The surface covered by the binder lies on VapC, a ribonuclease from Achromobacter, and is greasy at its centre and charged around its edge. VapC proteins are typically the toxin half of bacterial toxin-antitoxin pairs. Target residues W16, L17, L33, F72, L75, L79 and P80 formed the nonpolar part of the patch; R30, E34, D67 and R78 supplied charge, and H37, N40, Q68 and S71 supplied polar groups. All structures here, and every effect on binding, were computed rather than measured in an experiment.

Target sequence: MNPIRLIPDASVVLAWLLGRVDAHESLLARHLLEVAHGSNNTVPHIWRVEVANGILRAERSQRVSEDQRSSFNQLLERLPIFPDPRHPSSSIPRSYQLARTHGLTVYDASYLELAQRSKAYLATFDRKLADAARASGVAVFGQPHGIAEPAASYG

The binder was a 68-residue minibinder whose first two helices held the contacts. On helix 1, F12, Y15, L19 and L22 covered the nonpolar patch, while E20 and K25 formed salt bridges with the target's R30 and D67. On helix 2, D47 paired with R78, Y50 lay against R78, and Y53 touched P80.

Starting binder sequence: MTKSQELAKILFELYYELLELLHEKAAEGNNSPEISRKIKAINKIIDKYYPKYKQARLDEEEEERRRQ

Folding the sequences together gives this model.
């Protein structure tokens, strides 16, 4: 049996790490990452930079202490989330096409390109990216609100 | 479940506990030695299990390759 492949974008990972004031996103992010255990989770190469930038912004706005920043970085190095093994130059032409088609940045389109190529689920709170994913036949996590939910409780 | 999936389940339970402690420490705005000790203990356990998880992944990938 092949493990499920999940691509959690930076918004999902940051919601999990930061424990946002809006508890709905934090609980959903926790649930998504919990159900992804044991799966082959891959991300585009830009993902680590996006997460680092999100933590930096939170530190600058005093939502995250220096001690928390250090602890989050240590945790990130031990997550089962791995960069795309394919060289970025091989993926750029398709990412450009997707960005043009769906009105996305090339950064956002790289998530969609990886999800299509890997037949992976995309986990995101970004509505525009989620809509583009559905239009392209990519399954999206983060939309099960009000439907038969797993045992974990969230918002 | 495969061996790596079992280890990942253990790791994610530890990740959730760690994050809860980190948020508790930040919300209290203090340097509680007790919370810091618990955080150190959980990190030590994660450091024990994560290499085992990685090795199980490698073993399972190697085993799958040999079946070709």
């Amino acid at each position: 049996m092949n493990p499920i492949r999940l691509i959690p974008d930076a918004s999902v990972v940051l919601a999990w790490l930061l424990g946002r004031v809006d508890a709905h996103e934090s609980l959903l992010a926790r649930h998504l990452l919990e159900v992804a255990h044991g799966s082959n989770n891959t991300v585009p190469h830009i993902w680590r930079v996006e997460v680092a930038n999100g933590i930096l912004r939170a530190e600058r706005s005093q939502r995250v202490s220096e001690d928390q920043r250090s602890s989050f970085n240590q945790l990130l190095e031990r997550l089962p989330i791995f960069p795309d093994p394919r060289h970025p130059s091989s993926s750029i032409p398709r990412s450009y096409q997707l960005a043009r088609t769906h009105g996305l940045t090339v950064y956002d389109a790289s998530y969609l390109e990886l999800a299509q190529r890997s037949k992976a689920y995309l986990a995101t709170f970004d509505r525009k990216l989620a809509d583009a994913a559905r239009a392209s036949g990519v399954a999206v996590f983060g939309q099960p609100h009000g439907i038969a939910e797993p045992a974990a409780s969230y918002g | 479940m495969t061996k790596s999936q079992e280890l990942a389940k253990i790791l994610f339970e530890l990740y959730y506990e760690l994050l809860e402690l980190l948020h508790e420490k930040a919300a209290e705005g203090n340097n509680s030695p007790e919370i810091s000790r618990k955080i150190k203990a959980i990190n030590k356990i994660i450091d024990k299990y994560y290499p085992k998880y990685k090795q199980a992944r490698l073993d399972e990938e190697e085993e799958e390759r040999r079946r070709q």

Each candidate was built on the incumbent, the best design so far, and replaced it only if predicted to be better.

The first candidate carried Y50H + R57K + E64Q. Y50 had rested on the target's R78, R57 had hydrogen-bonded to N40, and E64 had touched nothing steadily. Logged against the starting design, the candidate was predicted to be worse. H50 still met R78 and Q64 gained a hydrogen bond to N2, but K57 only grazed S39 and N40. The smaller, more polar ring at position 50 was one plausible cause.

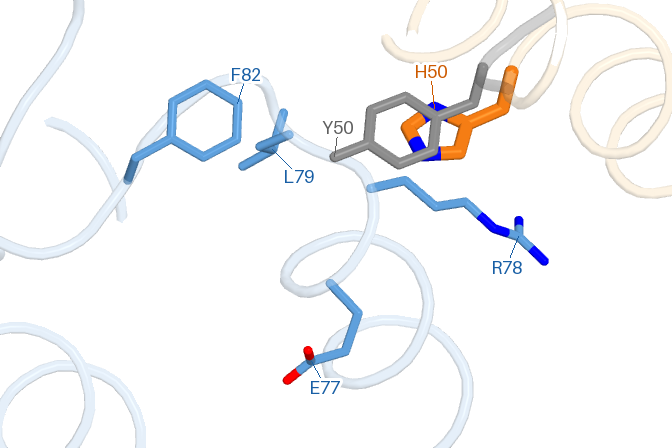
Close-up of Y50H, with the old side chain in gray, the new one in orange and target residues E77, R78, L79 and F82 in blue. Throughout, dashed lines are the polar contacts of just the one model drawn; some don't hold up in repeat predictions, and the text doesn't count them.

The next candidate combined L22I + Y50W. L22 had sat on S71 and F72, and Y50 on R78. The predicted binding call against VapC was a gain, and both mutations were carried forward. I22 kept its contacts and added Q68; W50 spread over R78, L79, P80 and F82. Tryptophan's large aromatic surface probably helped, although the two mutations were not separated.

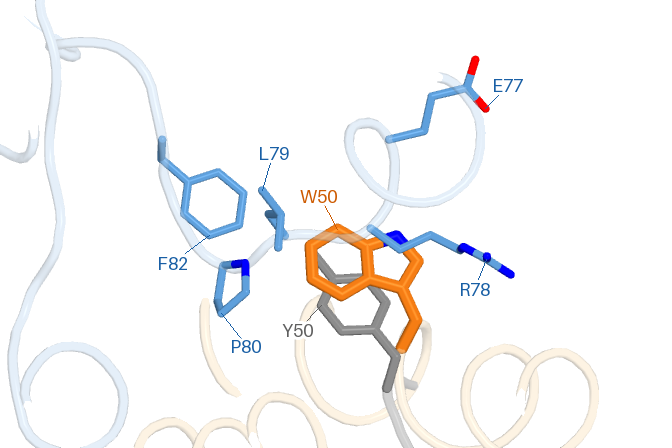
Close-up of Y50W beside target residues R78, L79, P80 and F82.

M1Y + A26D followed. M1 had no steady contact, and A26 lay against the target's Q68. With these mutations, the complex was predicted to form about as readily, so the incumbent stayed. Y1 remained idle. D26 kept Q68 and gained a hydrogen bond to S65, while the binder's H23 lost its contact with F72; the small gain and loss may have cancelled.

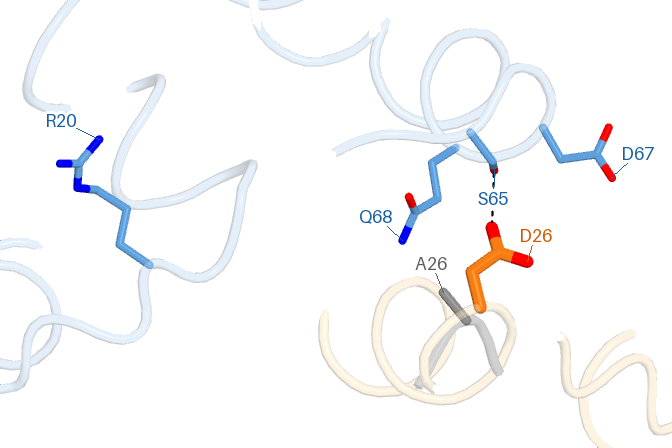
Close-up of A26D near target residues S65, D67 and Q68.

The fourth candidate carried I22H + D47E. I22 had touched Q68, S71 and F72, and D47 had formed a salt bridge with R78. Against the incumbent, it was logged as far worse by prediction. H22 kept Q68 and F72 and made a hydrogen bond to Q68 through its own backbone, but E47 only brushed R78. A polar ring probably suited the nonpolar side of this site poorly, and the weakened charge pair may have added to the cost.

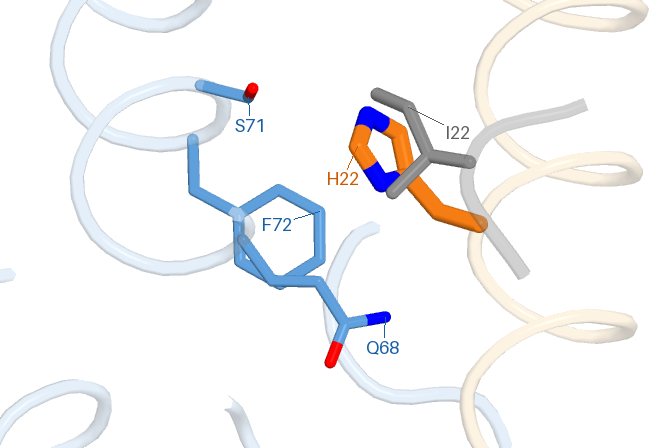
Close-up of I22H with target residues Q68, S71 and F72.

I22F + A26K came next, replacing the same I22 contacts and the small A26 beside Q68. The binding call was a large predicted loss. F22 still reached S71 and F72, with a backbone hydrogen bond to Q68, but K26 made only marginal contact with R63 and Q68. H23 lost its side-chain hydrogen bond to the backbone of L17. Placing lysine near R63, another positive charge, was probably unfavorable.

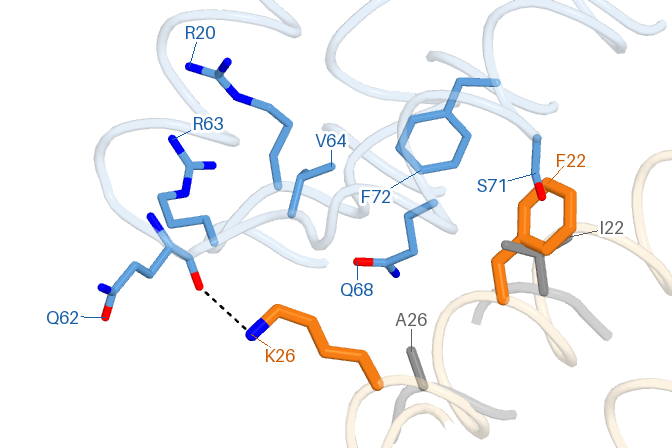
Close-up of I22F and A26K, with target residues R63, Q68, S71 and F72 among those drawn.

Y15Q + H23F + N43L changed three contacting residues. Y15 had covered W16, L75, L79 and P80, and its side chain had hydrogen-bonded to the backbone of R78. H23 had hydrogen-bonded to the backbone of L17 and touched L18 and F72; N43 had hydrogen-bonded to R78. So altered, the binder was predicted to form its complex less readily. The pose shifted. Q15 kept L75 and the bond to R78's backbone and gained one to H37, F23 met L17 and L18, and L43 met Q74 and R78. Phenylalanine could not replace the hydrogen bond from H23, a likely part of the loss.

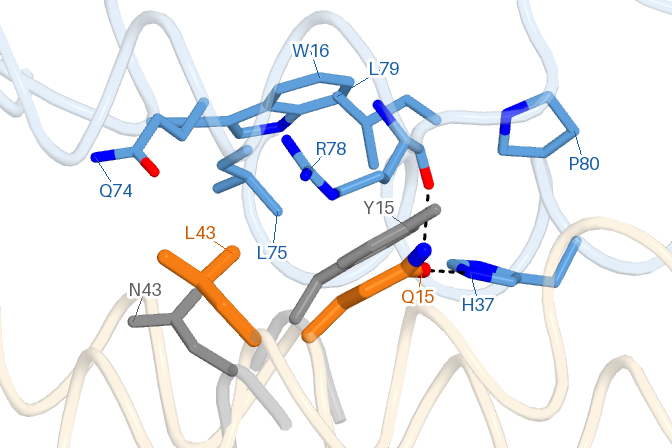
Close-up of Y15Q and N43L, with target residues H37, Q74, L75 and R78 among those drawn.

K25Q + N43L + R57A was the next combination. K25 had formed a salt bridge with D67, N43 a hydrogen bond with R78, and R57 a contact with F82. The log, again a prediction, read worse than the incumbent. Q25 hydrogen-bonded to S71 instead, L43 lay on Q74 and R78, and A57 touched nothing. Loss of the charge pair with D67 was a likely contributor.

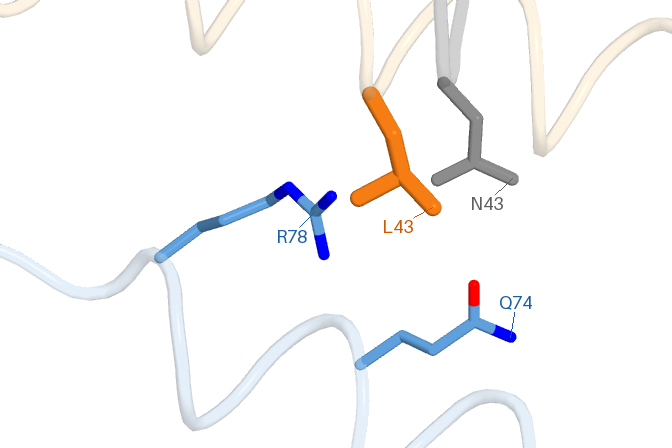
Close-up of N43L beside target residues Q74 and R78.

S36K + W50L + Y53W followed. S36 had no steady contact, W50 spanned R78, L79, P80 and F82, and Y53 met P80 and F82. The predicted binding call was a loss. K36 stayed idle and W53 kept both of its partners, but L50 retained only R78. The smaller side chain at position 50 probably gave up useful nonpolar contact in this pose.

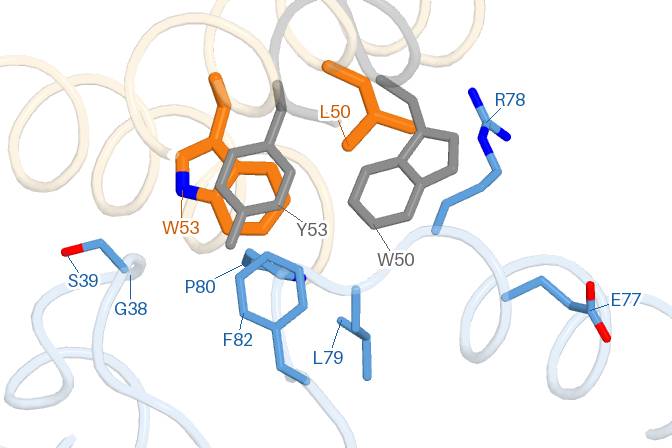
Close-up of W50L and Y53W, with target residues R78, L79, P80 and F82 among those drawn.

Q5K + H23I + A26N altered helix 1 alone. Q5 had grazed P3, H37 and G38; H23 had bonded to L17's backbone and touched L18 and F72; A26 had rested on Q68. With these changes, the complex was predicted to form far less readily. K5 lost its contacts, I23 only skimmed W16 and R30, and N26 hydrogen-bonded to Q68. Isoleucine's side chain cannot hydrogen-bond, so losing H23's link to L17 probably mattered.

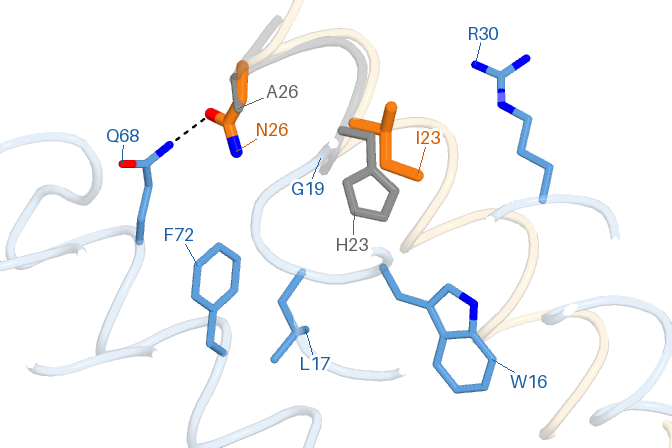
Close-up of H23I and A26N, the old binder laid onto the new pose, with target residues W16, L17, Q68 and F72 among those drawn.

The next candidate joined A27S + D47I + W50F. A27 had been idle, D47 had paired with R78, and W50 had covered R78, L79, P80 and F82. It was logged as worse than the incumbent, by prediction. S27 stayed idle, I47 lay against R78 without a charge pair, and F50 kept only R78 and L79. Removing the negative charge facing R78 was a likely cost.

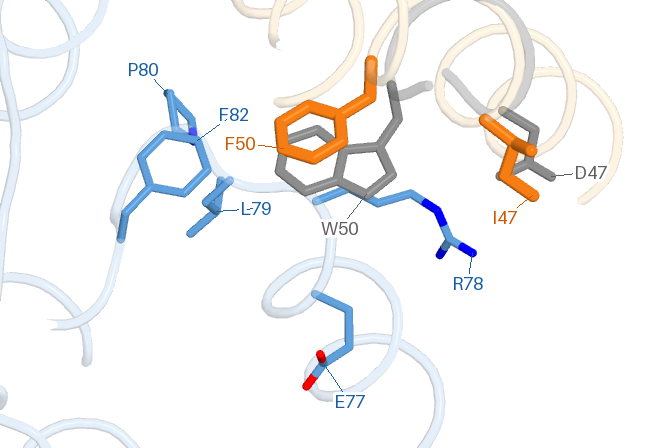
Close-up of D47I and W50F with target residues R78, L79, P80 and F82.

E20S + I22F came next. In the incumbent, E20 only grazed R30, while I22 touched Q68, S71 and F72. The binding call was a predicted loss. S20 made no contact, and F22 kept S71 and F72 but not Q68. Elsewhere, Y15 lost W16 and H23 lost L18 and F72. The bulkier ring at position 22 may have fitted less well than isoleucine.

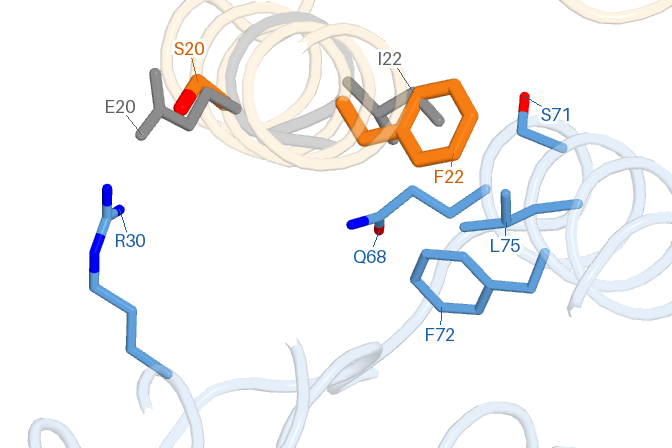
Close-up of E20S and I22F, with target residues R30, Q68, S71 and F72 among those drawn.

L18V + L19Q + A26N changed L18, which had touched L75; L19, which had covered W16, L17 and F72; and A26, which had met Q68. The altered binder was predicted to form its complex far less readily. The model could not place it reliably, so no new contacts could be read. A polar glutamine in place of L19, amid nonpolar target residues, was a probable contributor.

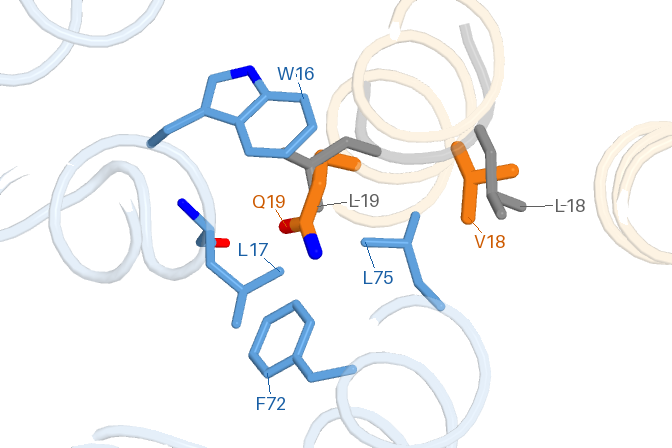
Close-up of L18V and L19Q, the variant laid onto the earlier design's pose, with target residues W16, L17, F72 and L75.

K9R + L18M + L19M followed. K9 had rested on H37, L18 on L75, and L19 on W16, L17 and F72. The candidate was logged as worse, a predicted result. R9 kept H37 and added a hydrogen bond to it through its own backbone, and M18 kept L75, but M19 retained only L17. The lost nonpolar contact with W16 and F72 probably outweighed the gain.

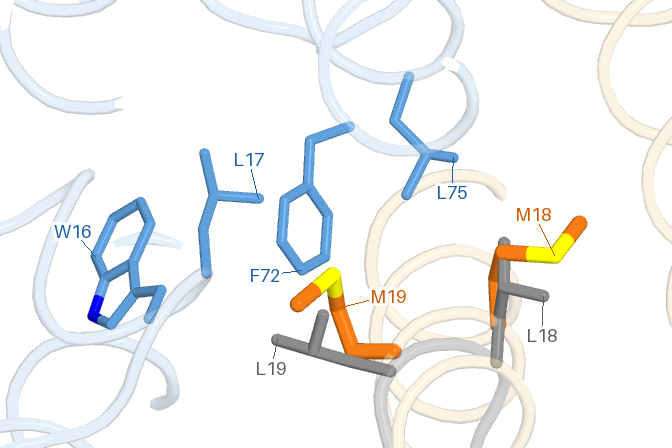
Close-up of L18M and L19M with target residues W16, L17, F72 and L75.

The next candidate carried Y15Q + W50L + Y53W. Y15 had covered W16, L75, L79 and P80 and bonded to R78's backbone; W50 had spanned R78 through F82; Y53 had met P80 and F82. The predicted binding call was a gain, and all three mutations entered the incumbent. The pose shifted: Q15 made only light contacts, L50 kept R78, and W53 met H37 and P80, its side chain hydrogen-bonding to H37's backbone. That new anchor probably helped. W50L + Y53W had fared worse alongside S36K, so Y15Q may have been important, but no candidate isolated it.

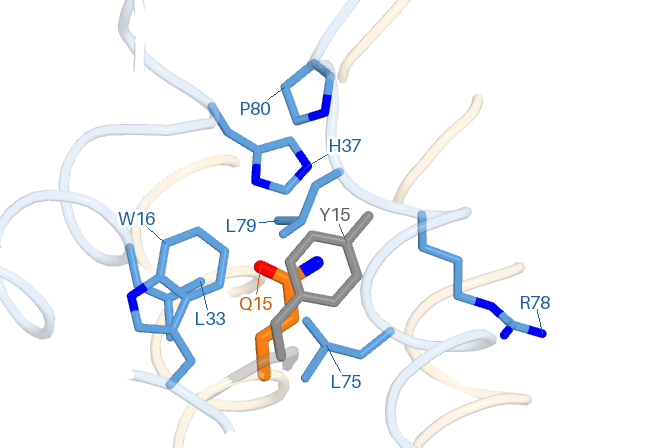
Close-up of Y15Q, with target residues L33, H37, L75 and R78 among those drawn.

D47L + W53Y was tested on this new incumbent. D47 had its salt bridge with R78, and W53 its contacts with H37 and P80 plus the bond to H37's backbone. With both replaced, the complex was predicted to form less readily. The pose moved again. L47 touched R78 without pairing charges, and Y53 bonded to the backbone of P80 instead. The missing salt bridge was a likely cause, with the smaller aromatic ring a possible second.

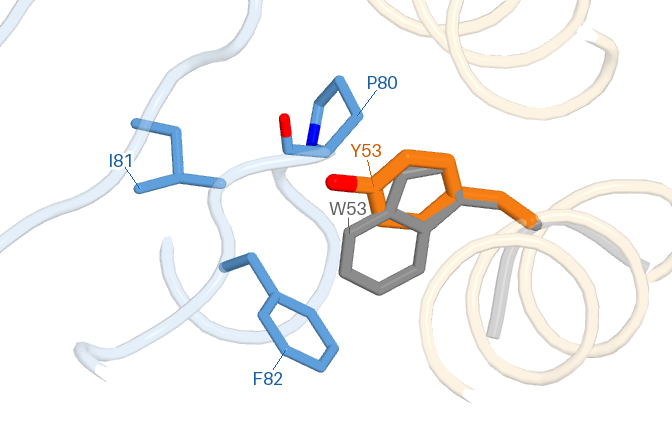
Close-up of W53Y, the old binder laid onto the new pose, with target residues P80, I81 and F82.

H23F + S36K + N43L came next. H23 now hydrogen-bonded to the backbone of W16, S36 was idle, and N43 hydrogen-bonded to Q74 while touching R78. The prediction was logged as worse than the incumbent. F23 lay on L17, L18 and F72, K36 remained idle, and L43 kept only R78. Two side-chain hydrogen bonds had given way to nonpolar contact, probably a poor exchange here.

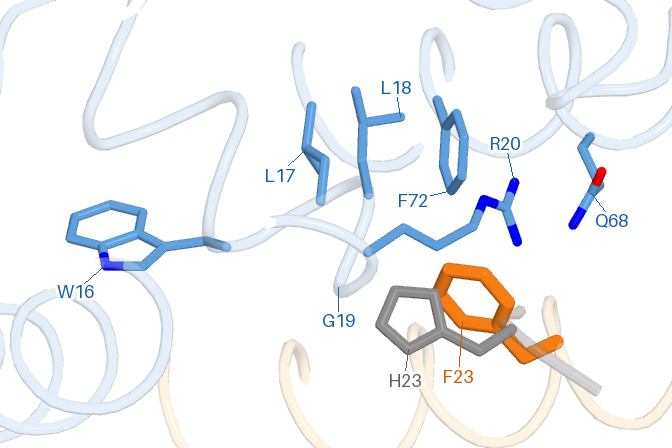
Close-up of H23F, with target residues W16, L17, L18 and F72 among those drawn.

L11Y + R57S followed. L11 had rested on H37, and R57 had hydrogen-bonded to N40 and to the backbone of H37 and S39. The binding call was a large predicted loss. Y11 reached R78, L79 and P80 and bonded to R78's backbone, but S57 touched nothing. Serine was probably too short to replace arginine's hydrogen bonds.

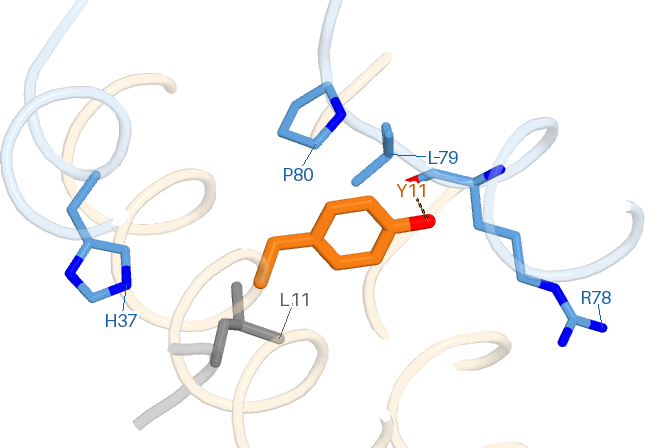
Close-up of L11Y with target residues H37, R78, L79 and P80.

L11M + A26L + L50N changed L11 on H37, A26 beside Q68, and L50 on R78. So modified, the binder was predicted to form its complex far less readily. M11 kept H37, L26 lay on V64 and Q68, and N50 still met R78; K25 even gained a salt bridge with D67. These contacts did not explain so large a drop.

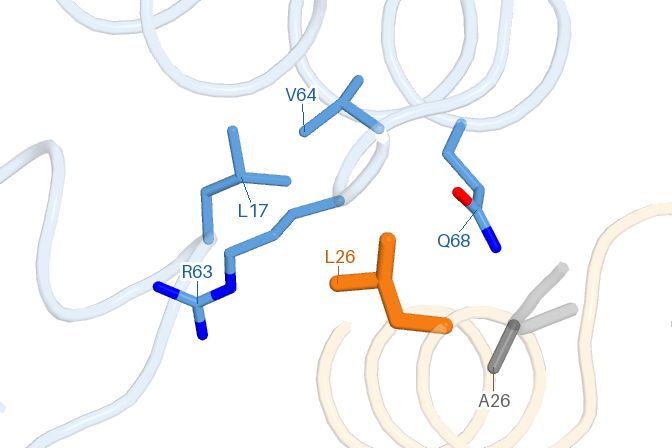
Close-up of A26L, with target residues R63, V64 and Q68 among those drawn.

K3Q + Y16M + A26G was the last candidate. K3 had no steady contact, Y16 rested on R30, and A26 only grazed Q68. The prediction was logged as better, and the three mutations were kept. Q3 stayed idle and G26 still grazed Q68, while M16 held R30 and added L33. Methionine's nonpolar contact with L33 probably helped, though the mutations were not tested separately.

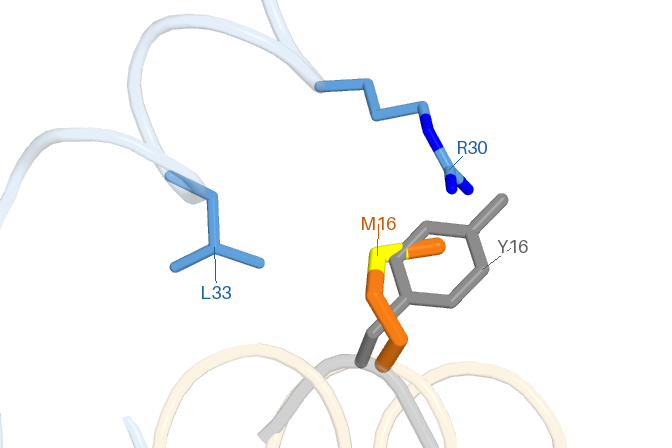
Close-up of Y16M with target residues R30 and L33.

That candidate was the overall best, predicted to be far better than the starting design, with a confidently modelled interface. It differed from the start by K3Q, Y15Q, Y16M, L22I, A26G, Y50L and Y53W.

Final binder sequence: MTQSQELAKILFELQMELLELIHEKGAEGNNSPEISRKIKAINKIIDKYLPKWKQARLDEEEEERRRQ

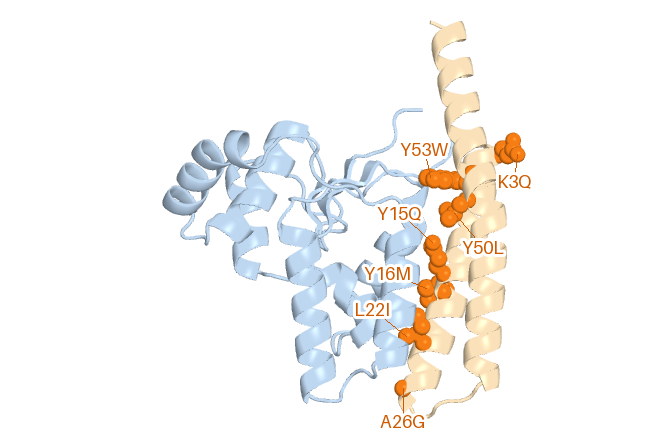
The whole final complex, with the target in pale blue, the binder in pale orange and the side chains that differ from the start as orange spheres.

For this target, the predictions favored a nonpolar face on helix 1 with polar anchors around it. L18 and L19 met the patch around W16, F72 and L75, and the candidates that altered them scored worse in prediction. Position 22 favored isoleucine over histidine or phenylalanine. H23 was best kept for its side-chain hydrogen bonds to the target's backbone, since phenylalanine and isoleucine both appeared only in losing combinations. Methionine at position 16 suited R30 and L33 in the final design.

On helix 2, the clearest preference was for D47 opposite R78: glutamate, isoleucine and leucine all accompanied predicted losses. R57 likewise outperformed lysine, alanine and serine, and N43 outperformed leucine. W53 suited H37 and P80 in the final pose, but its value depended on its companions. Position 50 was similarly dependent: tryptophan served the earlier pose and leucine the later one, while histidine and asparagine both came with losses.

Position 26 favored a small residue; lysine, asparagine and leucine all fell in candidates predicted to be far worse, though aspartate was neutral. The main things to avoid were polar groups against the nonpolar patch, extra positive charge near R63, and loss of the partners to R78 and the H37–N40 loop. Because most mutations were tested together, these preferences remain predictions about combinations more than verdicts on single residues.